# Swapping residues in a minibinder against elongation factor P hydroxylase

The starting design was a 64-residue minibinder with three helices, and modelling could not place it on its target with any confidence. That target was elongation factor P hydroxylase from Gammaproteobacteria.

Target sequence: MNSAIPSSRGLDAEEIASIFNAQFFEKYKTCLKGGAAEPLYEPAHGDAPAQIHFRDDYASSALHEVAHWCIAGPARRQQLDYGYWYNPDGRSGEAQAKFLQAEARPQALEWFFACAAGVTFRLSLDNLDAPNDPEMTRTFAAAVLEEARSFSQGGLPLRAQCFFEALRALSGACPKAESLRLTEADLR

Starting design: MNEYEKEYLEDAKELLKIVGSTEDLEKLLKALKSYFNKNYGDFSQEFTKKMIKLMDELKEKLKQ

Structure prediction before any mutation:
């Protein structure tokens, strides 16, 4: 492949991982790696970098894990995480409310990343026992949309802005973050 | 300060600790200025003061 000019096409998971690693390996000692059966975050130790493992080779899974990483502060990034990114037990009403509260902001970031990468964004409610609750789905969609509006108006978090621009530069798919007009219709 | 303001400052301080080159310091200062100016007037007073202090710290490092 001899083209250096980004095309207006969706990036695949390998391209997404390559972009992440180029942006963050040196400064944050962190790499993004596919092929896992389940998401896993392994913090750095010794000379070994931190590793964000995303499921299989799915572009959407890669973007999802990076979105959570961009929200996680330095203390959280020193902890092993087998699925906190997904909050795997949403069976109680209290656990469900915590999931929605904790998940809306990362999924709003994922939405921006998906636009920048030319990848379809879909809300993820996989951790909940109530997949046919239209009111919960509507409430979560509204929360994600409100976070996305906040990002459009206020700008992305520091690491997220870096990753968004790098994705956008390669894909050619998306205007700058402040020009994105994300709506309820875009969420299905 | 709300949680998002705290998170942004924490990230900026972390990056300042780990970057060393003039180029990286200039990039960080540019990013902070862009974020701060885009949202001017929407931040808490505590965040505003801390961001100005952080950007001033970066400017001092860049003088040397």
């Amino acid at each position: 492949m001899n083209s250096a000019i980004p095309s207006s096409r969706g990036l695949d998971a390998e391209e997404i991982a390559s972009i992440f690693n180029a942006q963050f390996f040196e400064k944050y000692k962190t790499c993004l790696k596919g092929g896992a059966a389940e998401p896993l975050y392994e913090p750095a130790h010794g000379d070994a970098p931190a590793q964000i493992h995303f499921r299989d080779d799915y572009a959407s899974s890669a973007l999802h894990e990076v979105a959570h990483w961009c929200i996680a502060g330095p203390a959280r990034r020193q902890q092993l995480d087998y699925g906190y990114w997904y909050n795997p037990d949403g069976r109680s009403g209290e656990a469900q409310a915590k999931f929605l509260q904790a998940e809306a902001r990362p999924q709003a970031l994922e939405w921006f990343f998906a636009c920048a990468a030319g990848v379809t964004f879909r809300l993820s409610l996989d951790n909940l026992d109530a997949p046919n609750d239209p009111e919960m789905t509507r409430t979560f969609a509204a929360a994600v949309l409100e976070e996305a509006r906040s990002f459009s108006q206020g700008g992305l978090p520091l690491r997220a802005q870096c990753f968004f621009e790098a994705l956008r530069a390669l894909s050619g798919a998306c205007p700058k973050a402040e020009s994105l007009r994300l709506t309820e219709a875009d969420l299905r | 300060m709300n949680e998002y303001e705290k998170e942004y400052l924490e990230d900026a301080k972390e990056l300042l600790k780990i970057v060393g080159s003039t180029e990286d310091l200039e990039k960080l200062l540019k990013a902070l200025k862009s974020y701060f100016n885009k949202n001017y007037g929407d931040f808490s007073q505590e965040f505003t003061k801390k961001m100005i202090k952080l950007m001033d710290e970066l400017k001092e490092k860049l003088k040397q």

Every structure and outcome here is a computed prediction, with no affinity measurement behind it. Each round applied one or more swaps to the current lead, the best binder so far, and compared the result with it.

## Round 1: K38->R

The binder's K38, in helix 2, had no contacts that could be assigned reliably. With K38->R, predicted affinity improved, and the variant became the current lead.

R38 hydrogen-bonded to the backbone of the target's S152 and lay against its G154. Arginine offers more hydrogen-bond donors than lysine, which probably suited this exposed backbone.

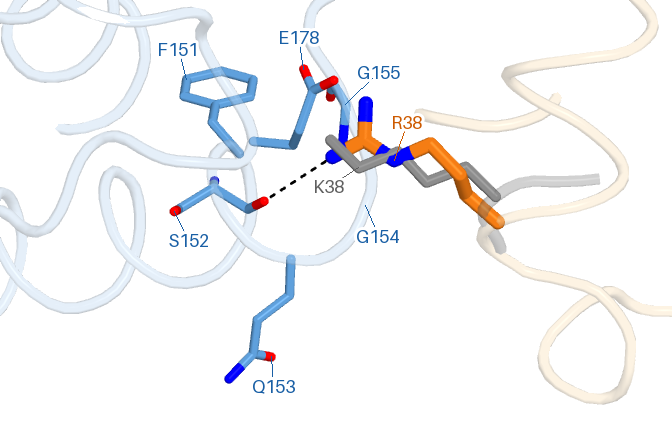
K38->R beside target S152, G154 and E178, with the old side chain gray, the new one orange and target residues blue. Throughout, dashed lines are the polar contacts of just the one model drawn; only those that persist from model to model count as bonds in the text.

## Round 2: E7->A + L15->V

In helix 1, E7 formed a salt bridge with the target's R105, while L15 rested on target Y28 and L158. Given these swaps, predicted binding dropped sharply, and the lead was kept.

The variant had no dependable pose. Removing a charge pair or shortening a hydrophobic side chain could each have been responsible.

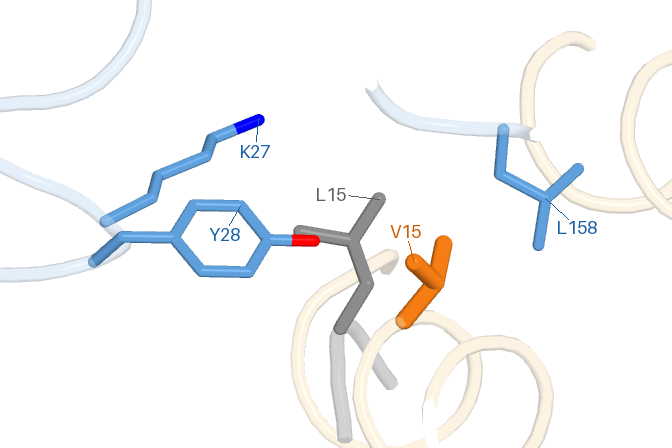
L15->V near target K27, Y28 and L158.

## Round 3: L15->M

This swap changed only L15, the leucine against target Y28 and L158. The variant's modelled grip was about as tight as before, so it was not adopted.

M15 touched the same residues, suggesting that methionine could stand in for leucine. Binder I18, Y35 and R38 gained contacts with target Y28, G155 and E178, respectively, to no clear benefit.

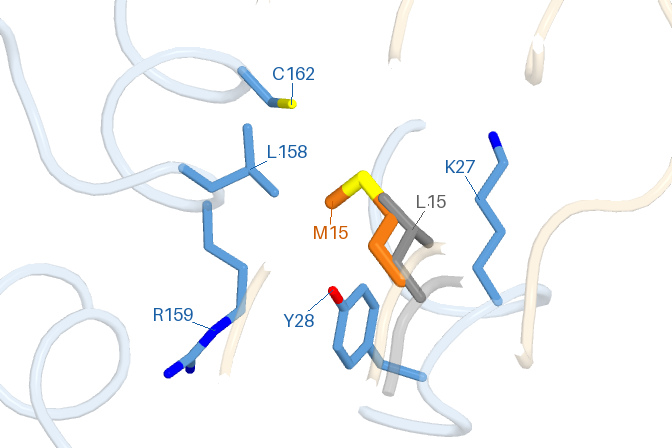
L15->M among target Y28, L158 and R159.

## Round 4: E10->A + D11->G

On helix 1, E10 lay against the target's P74, and D11 touched target L158 and formed a salt bridge with R159. Set against the current lead, the variant was far inferior in predicted binding and was discarded.

It could not be placed reliably. Two acidic side chains were gone, and glycine may also have loosened the helix.

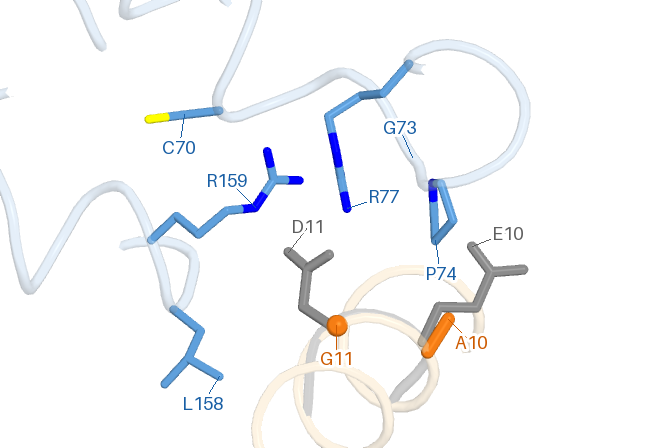
E10->A + D11->G, overlaid on the earlier design's pose, near target P74, R77, L158 and R159.

## Round 5: L15->M + A31->M

L15 still rested on target Y28 and L158, while A31, in helix 2, only grazed L158. The expected effect of the pair was stronger binding, and both swaps were carried forward.

M31 reached target L158, Q161 and C162, while M15 kept only L158. Binder I18 gained target Y28 and binder L32 gained L158, though binder Y8 lost P157. Since L15->M alone had been neutral, the likely cause was M31 filling space that alanine left empty.

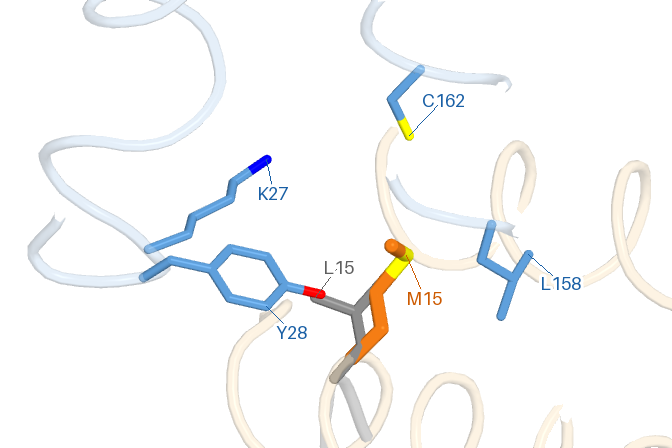
L15->M near target Y28, L158 and C162.

## Round 6: K27->Y + Y35->V

In helix 2, the binder's K27 brushed target Q23 and C162, and Y35 lay on target G154. Predicted affinity worsened greatly, and neither swap was kept.

Y27 settled against C162, but V35 hardly reached G154. Binder M31 lost C162, and R38 lost its hydrogen bond to target S152. New contacts from binder D11 to target R77 and binder E14 to target P74 did not compensate. Valine may have been too short to cover the glycine, though either swap could have disturbed helix 2.

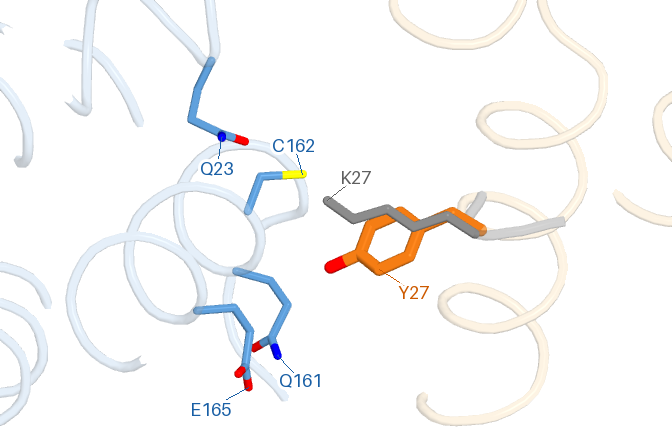
Binder K27->Y near target Q23, Q161 and C162.

## Round 7: I18->V + K50->E

I18, in helix 1, touched the target's K27 and Y28, whereas K50, in helix 3, had no lasting target contact. Computed binding rose, making this variant the current lead.

V18 kept both partners, E50 stayed clear of the target, and binder M15 gained target R159. The smaller valine may have let helix 1 settle, but the two swaps were never separated.

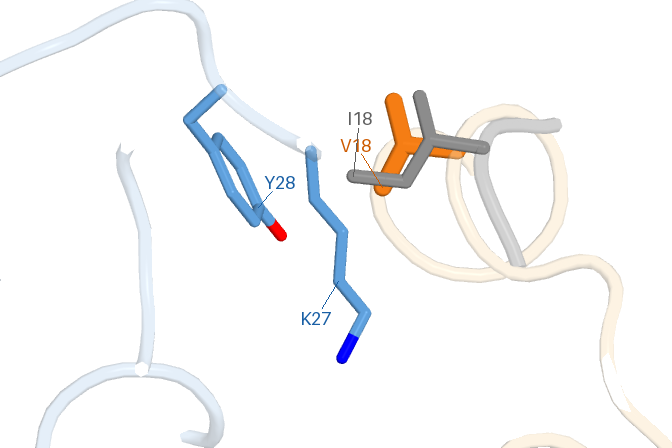
I18->V beside target K27 and Y28.

## Round 8: D11->E

By now D11, in helix 1, lay against target L158 and R159, hydrogen-bonded to the backbone of both and formed a salt bridge with R159. The D11->E variant's predicted grip was tighter, and it took over as lead.

E11 preserved all those interactions and added contact with target P157. Its extra methylene probably supplied some packing while leaving the carboxylate well placed to meet the backbone NH groups and the arginine.

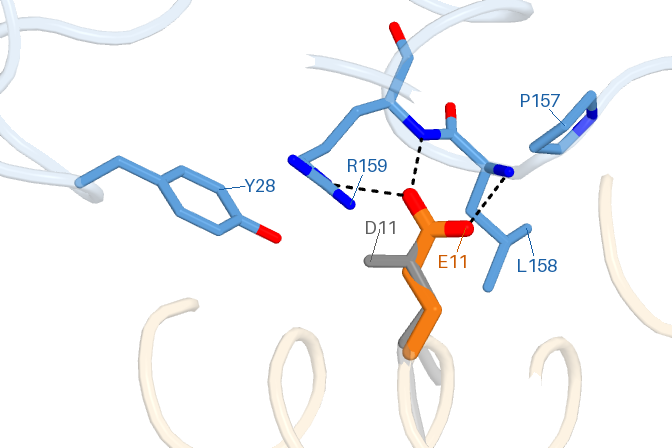
D11->E beside target P157, L158 and R159.

## Round 9: G20->D + K30->S

Neither G20, in the loop after helix 1, nor K30, in helix 2, touched the target consistently. Compared with the current lead, the variant proved superior in modelled binding, and both swaps were retained.

D20 and S30 made no steady contacts either, so the interface did not explain the gain.

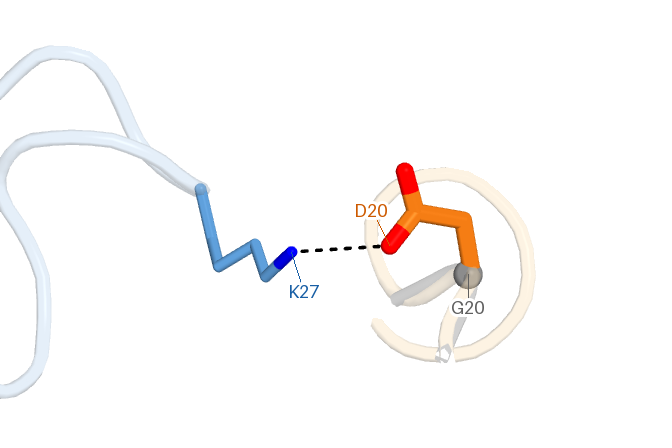
G20->D near target K27.

## Round 10: Y4->F + E10->A

In helix 1, Y4 leaned on the target's R105 and hydrogen-bonded to its E147, while E10 touched target P74. The predicted effect was much weaker binding, so the lead stood.

F4 still met R105 but lacked the hydroxyl needed to bond with E147. A10 fell short of P74, and binder Y35 lost target G155. E10->A had now appeared in two heavy losses, but never alone, so its share remained uncertain.

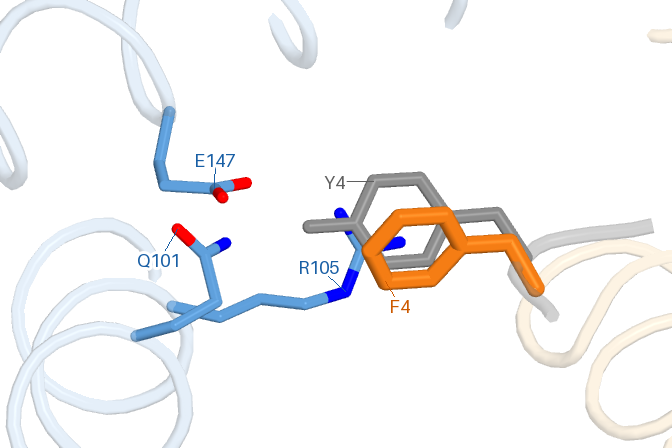
Y4->F near target Q101, R105 and E147.

## Round 11: E14->T + V18->Y + M31->N

In helix 1, E14 touched target Y28 and formed a salt bridge with R77, and V18 met target K27 and Y28. In helix 2, M31 covered target L158, Q161 and C162. Computed affinity worsened severely, and all three swaps were dropped.

No reliable pose emerged. A lost charge pair, crowding by the tyrosine and a polar asparagine facing L158 were all plausible causes.

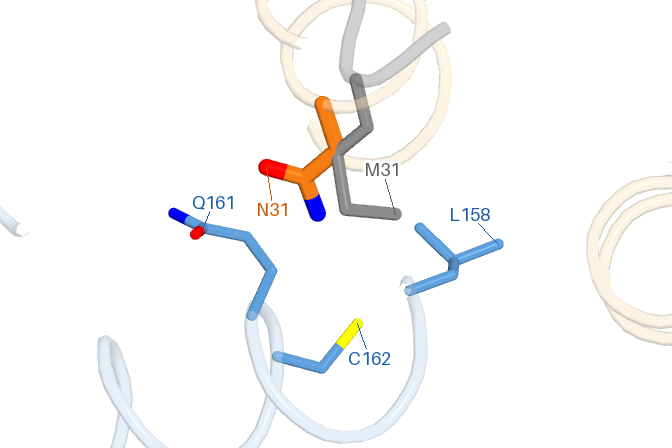
M31->N near target L158, Q161 and C162.

## Round 12: Y40->L

Y40, in the loop after helix 2, had no regular partner on the target. Predicted binding stayed roughly level, and the lead remained unchanged.

L40 had no partner either, suggesting that the interface did not depend on this ring.

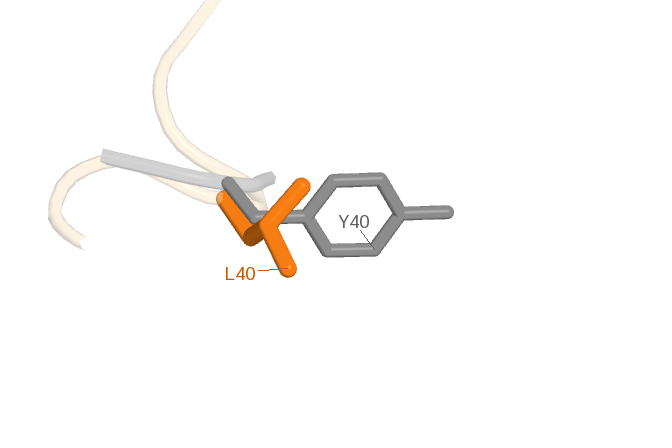
Y40->L, with no target residue close enough to draw.

## Round 13: N39->V

N39, at the end of helix 2, lay against the target's G154 and hydrogen-bonded to its backbone. The variant's modelled grip was far looser, and it was set aside.

V39 merely skimmed target Q153. Valine's side chain cannot form hydrogen bonds, so losing the link to G154 was the likely cause, although its branched shape may also have fitted poorly.

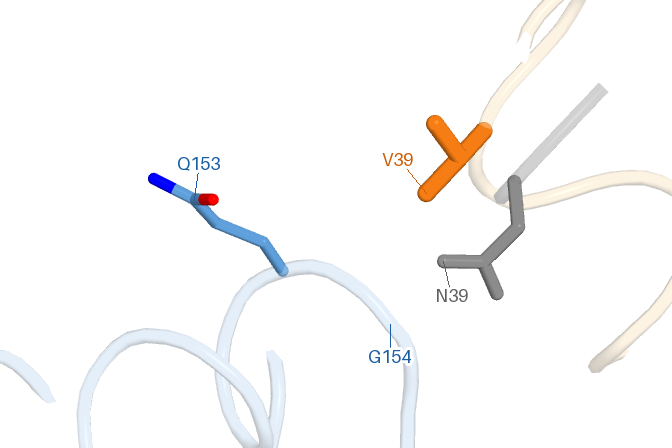
N39->V beside target Q153 and G154.

## Round 14: L25->Y

L25, in helix 2, made no persistent target contact. Set beside the current lead, the variant was nearly indistinguishable in predicted binding and was not taken forward.

Y25 also stayed off the target. Binder Y35 lost target G155, apparently at little cost.

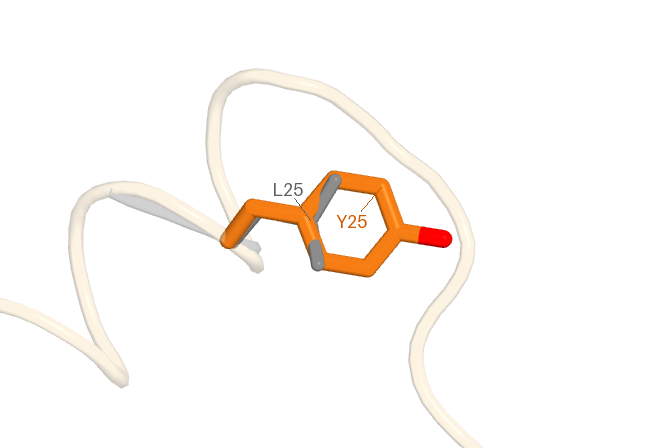
L25->Y, with no target residue near enough to show.

## Round 15: D42->K + F43->Q + L58->V

D42 and F43 sat in the loop before helix 3, and L58 within that helix, all without stable target contacts. The expected result was stronger binding, and the variant became the current lead.

None of the new residues engaged the target steadily. The contacts left this gain unexplained, and no single swap could be credited.

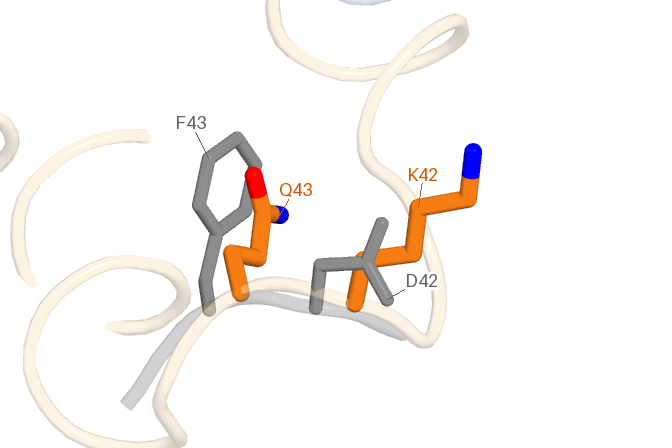
D42->K + F43->Q, with no target residue within drawing range.

## Round 16: D24->W

D24, early in helix 2, touched the target's K27 and formed a salt bridge with it. Predicted affinity was more or less maintained, and the lead kept its aspartate.

W24 lay against target K27 and C162, while binder D20 took over the salt bridge. Binder Y8 lost target P157, and binder V19 lost K27. These gains and losses may simply have cancelled.

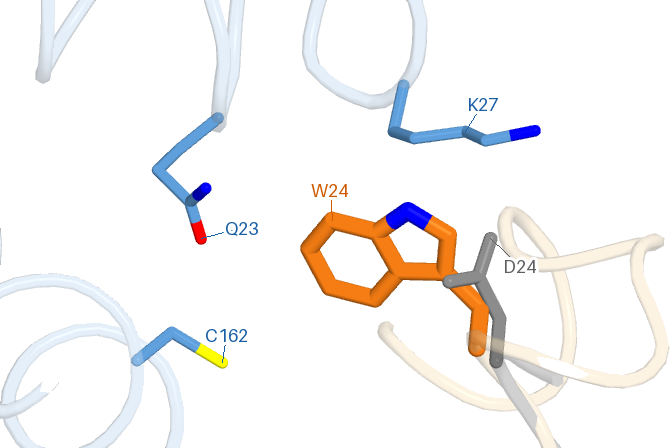
D24->W near target Q23, K27 and C162.

## Round 17: E11->W

E11, in helix 1, touched target P157, L158 and R159, with backbone hydrogen bonds to the latter two and a salt bridge to R159. Given E11->W, computed binding dropped steeply, and the swap was rejected.

The model no longer settled on a trustworthy pose. Tryptophan removed the carboxylate shared by aspartate and glutamate and was probably too bulky as well.

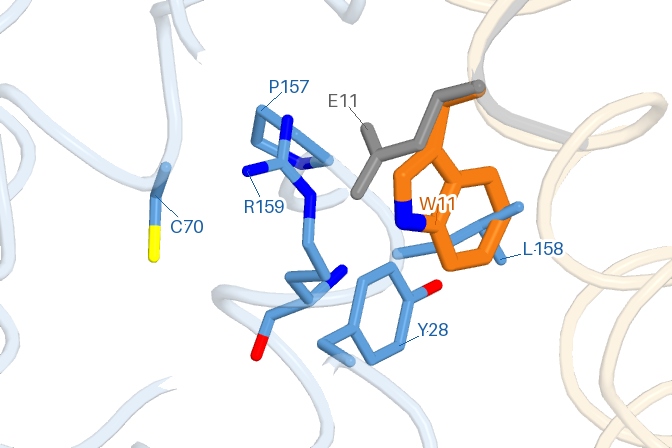
E11->W, overlaid on the earlier design's pose, near target Y28, P157, L158 and R159.

## The final design

The best design was the lead from round 15, carrying D11->E + L15->M + I18->V + G20->D + K30->S + A31->M + K38->R + D42->K + F43->Q + K50->E + L58->V. It was predicted to bind far better than the start, through a confidently modelled interface built mainly from helices 1 and 2.

Final sequence: MNEYEKEYLEEAKEMLKVVDSTEDLEKLLSMLKSYFNRNYGKQSQEFTKEMIKLMDEVKEKLKQ

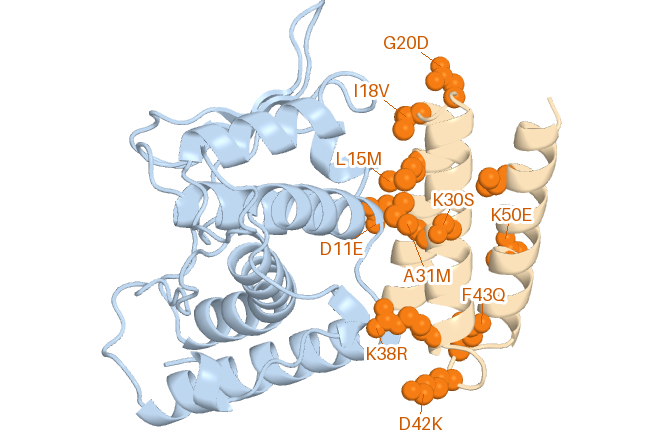
The whole final complex, with the target pale blue, the binder pale orange and side chains that differ from the start as orange spheres.

## What this target wants from a binder

The predictions favor hydrophobic cover around the target's L158, supplied by binder Y8, M15, L28, M31 and L32. Position 15 accepted leucine or methionine, while position 31 appeared to benefit from methionine's reach. Nearby, binder V18 covered target K27 and Y28.

They also favor an acid at binder position 11, preferably glutamate, facing target R159 and the adjacent backbone. Binder E14 and D24 paired with target R77 and K27, though D24 was replaceable. Against the target's S152 to G155 stretch, the preferred side chains were hydrogen-bonding arginine at 38, which also paired with target E178, and asparagine at 39. Binder Y4, E10 and Y35 look worth keeping, although each was changed only alongside another swap.

The clearest things to avoid, by these predictions, are a bulky aromatic at position 11 and valine at 39. Shortening several contact residues at once also looks risky, and added contacts alone did not guarantee better predicted binding.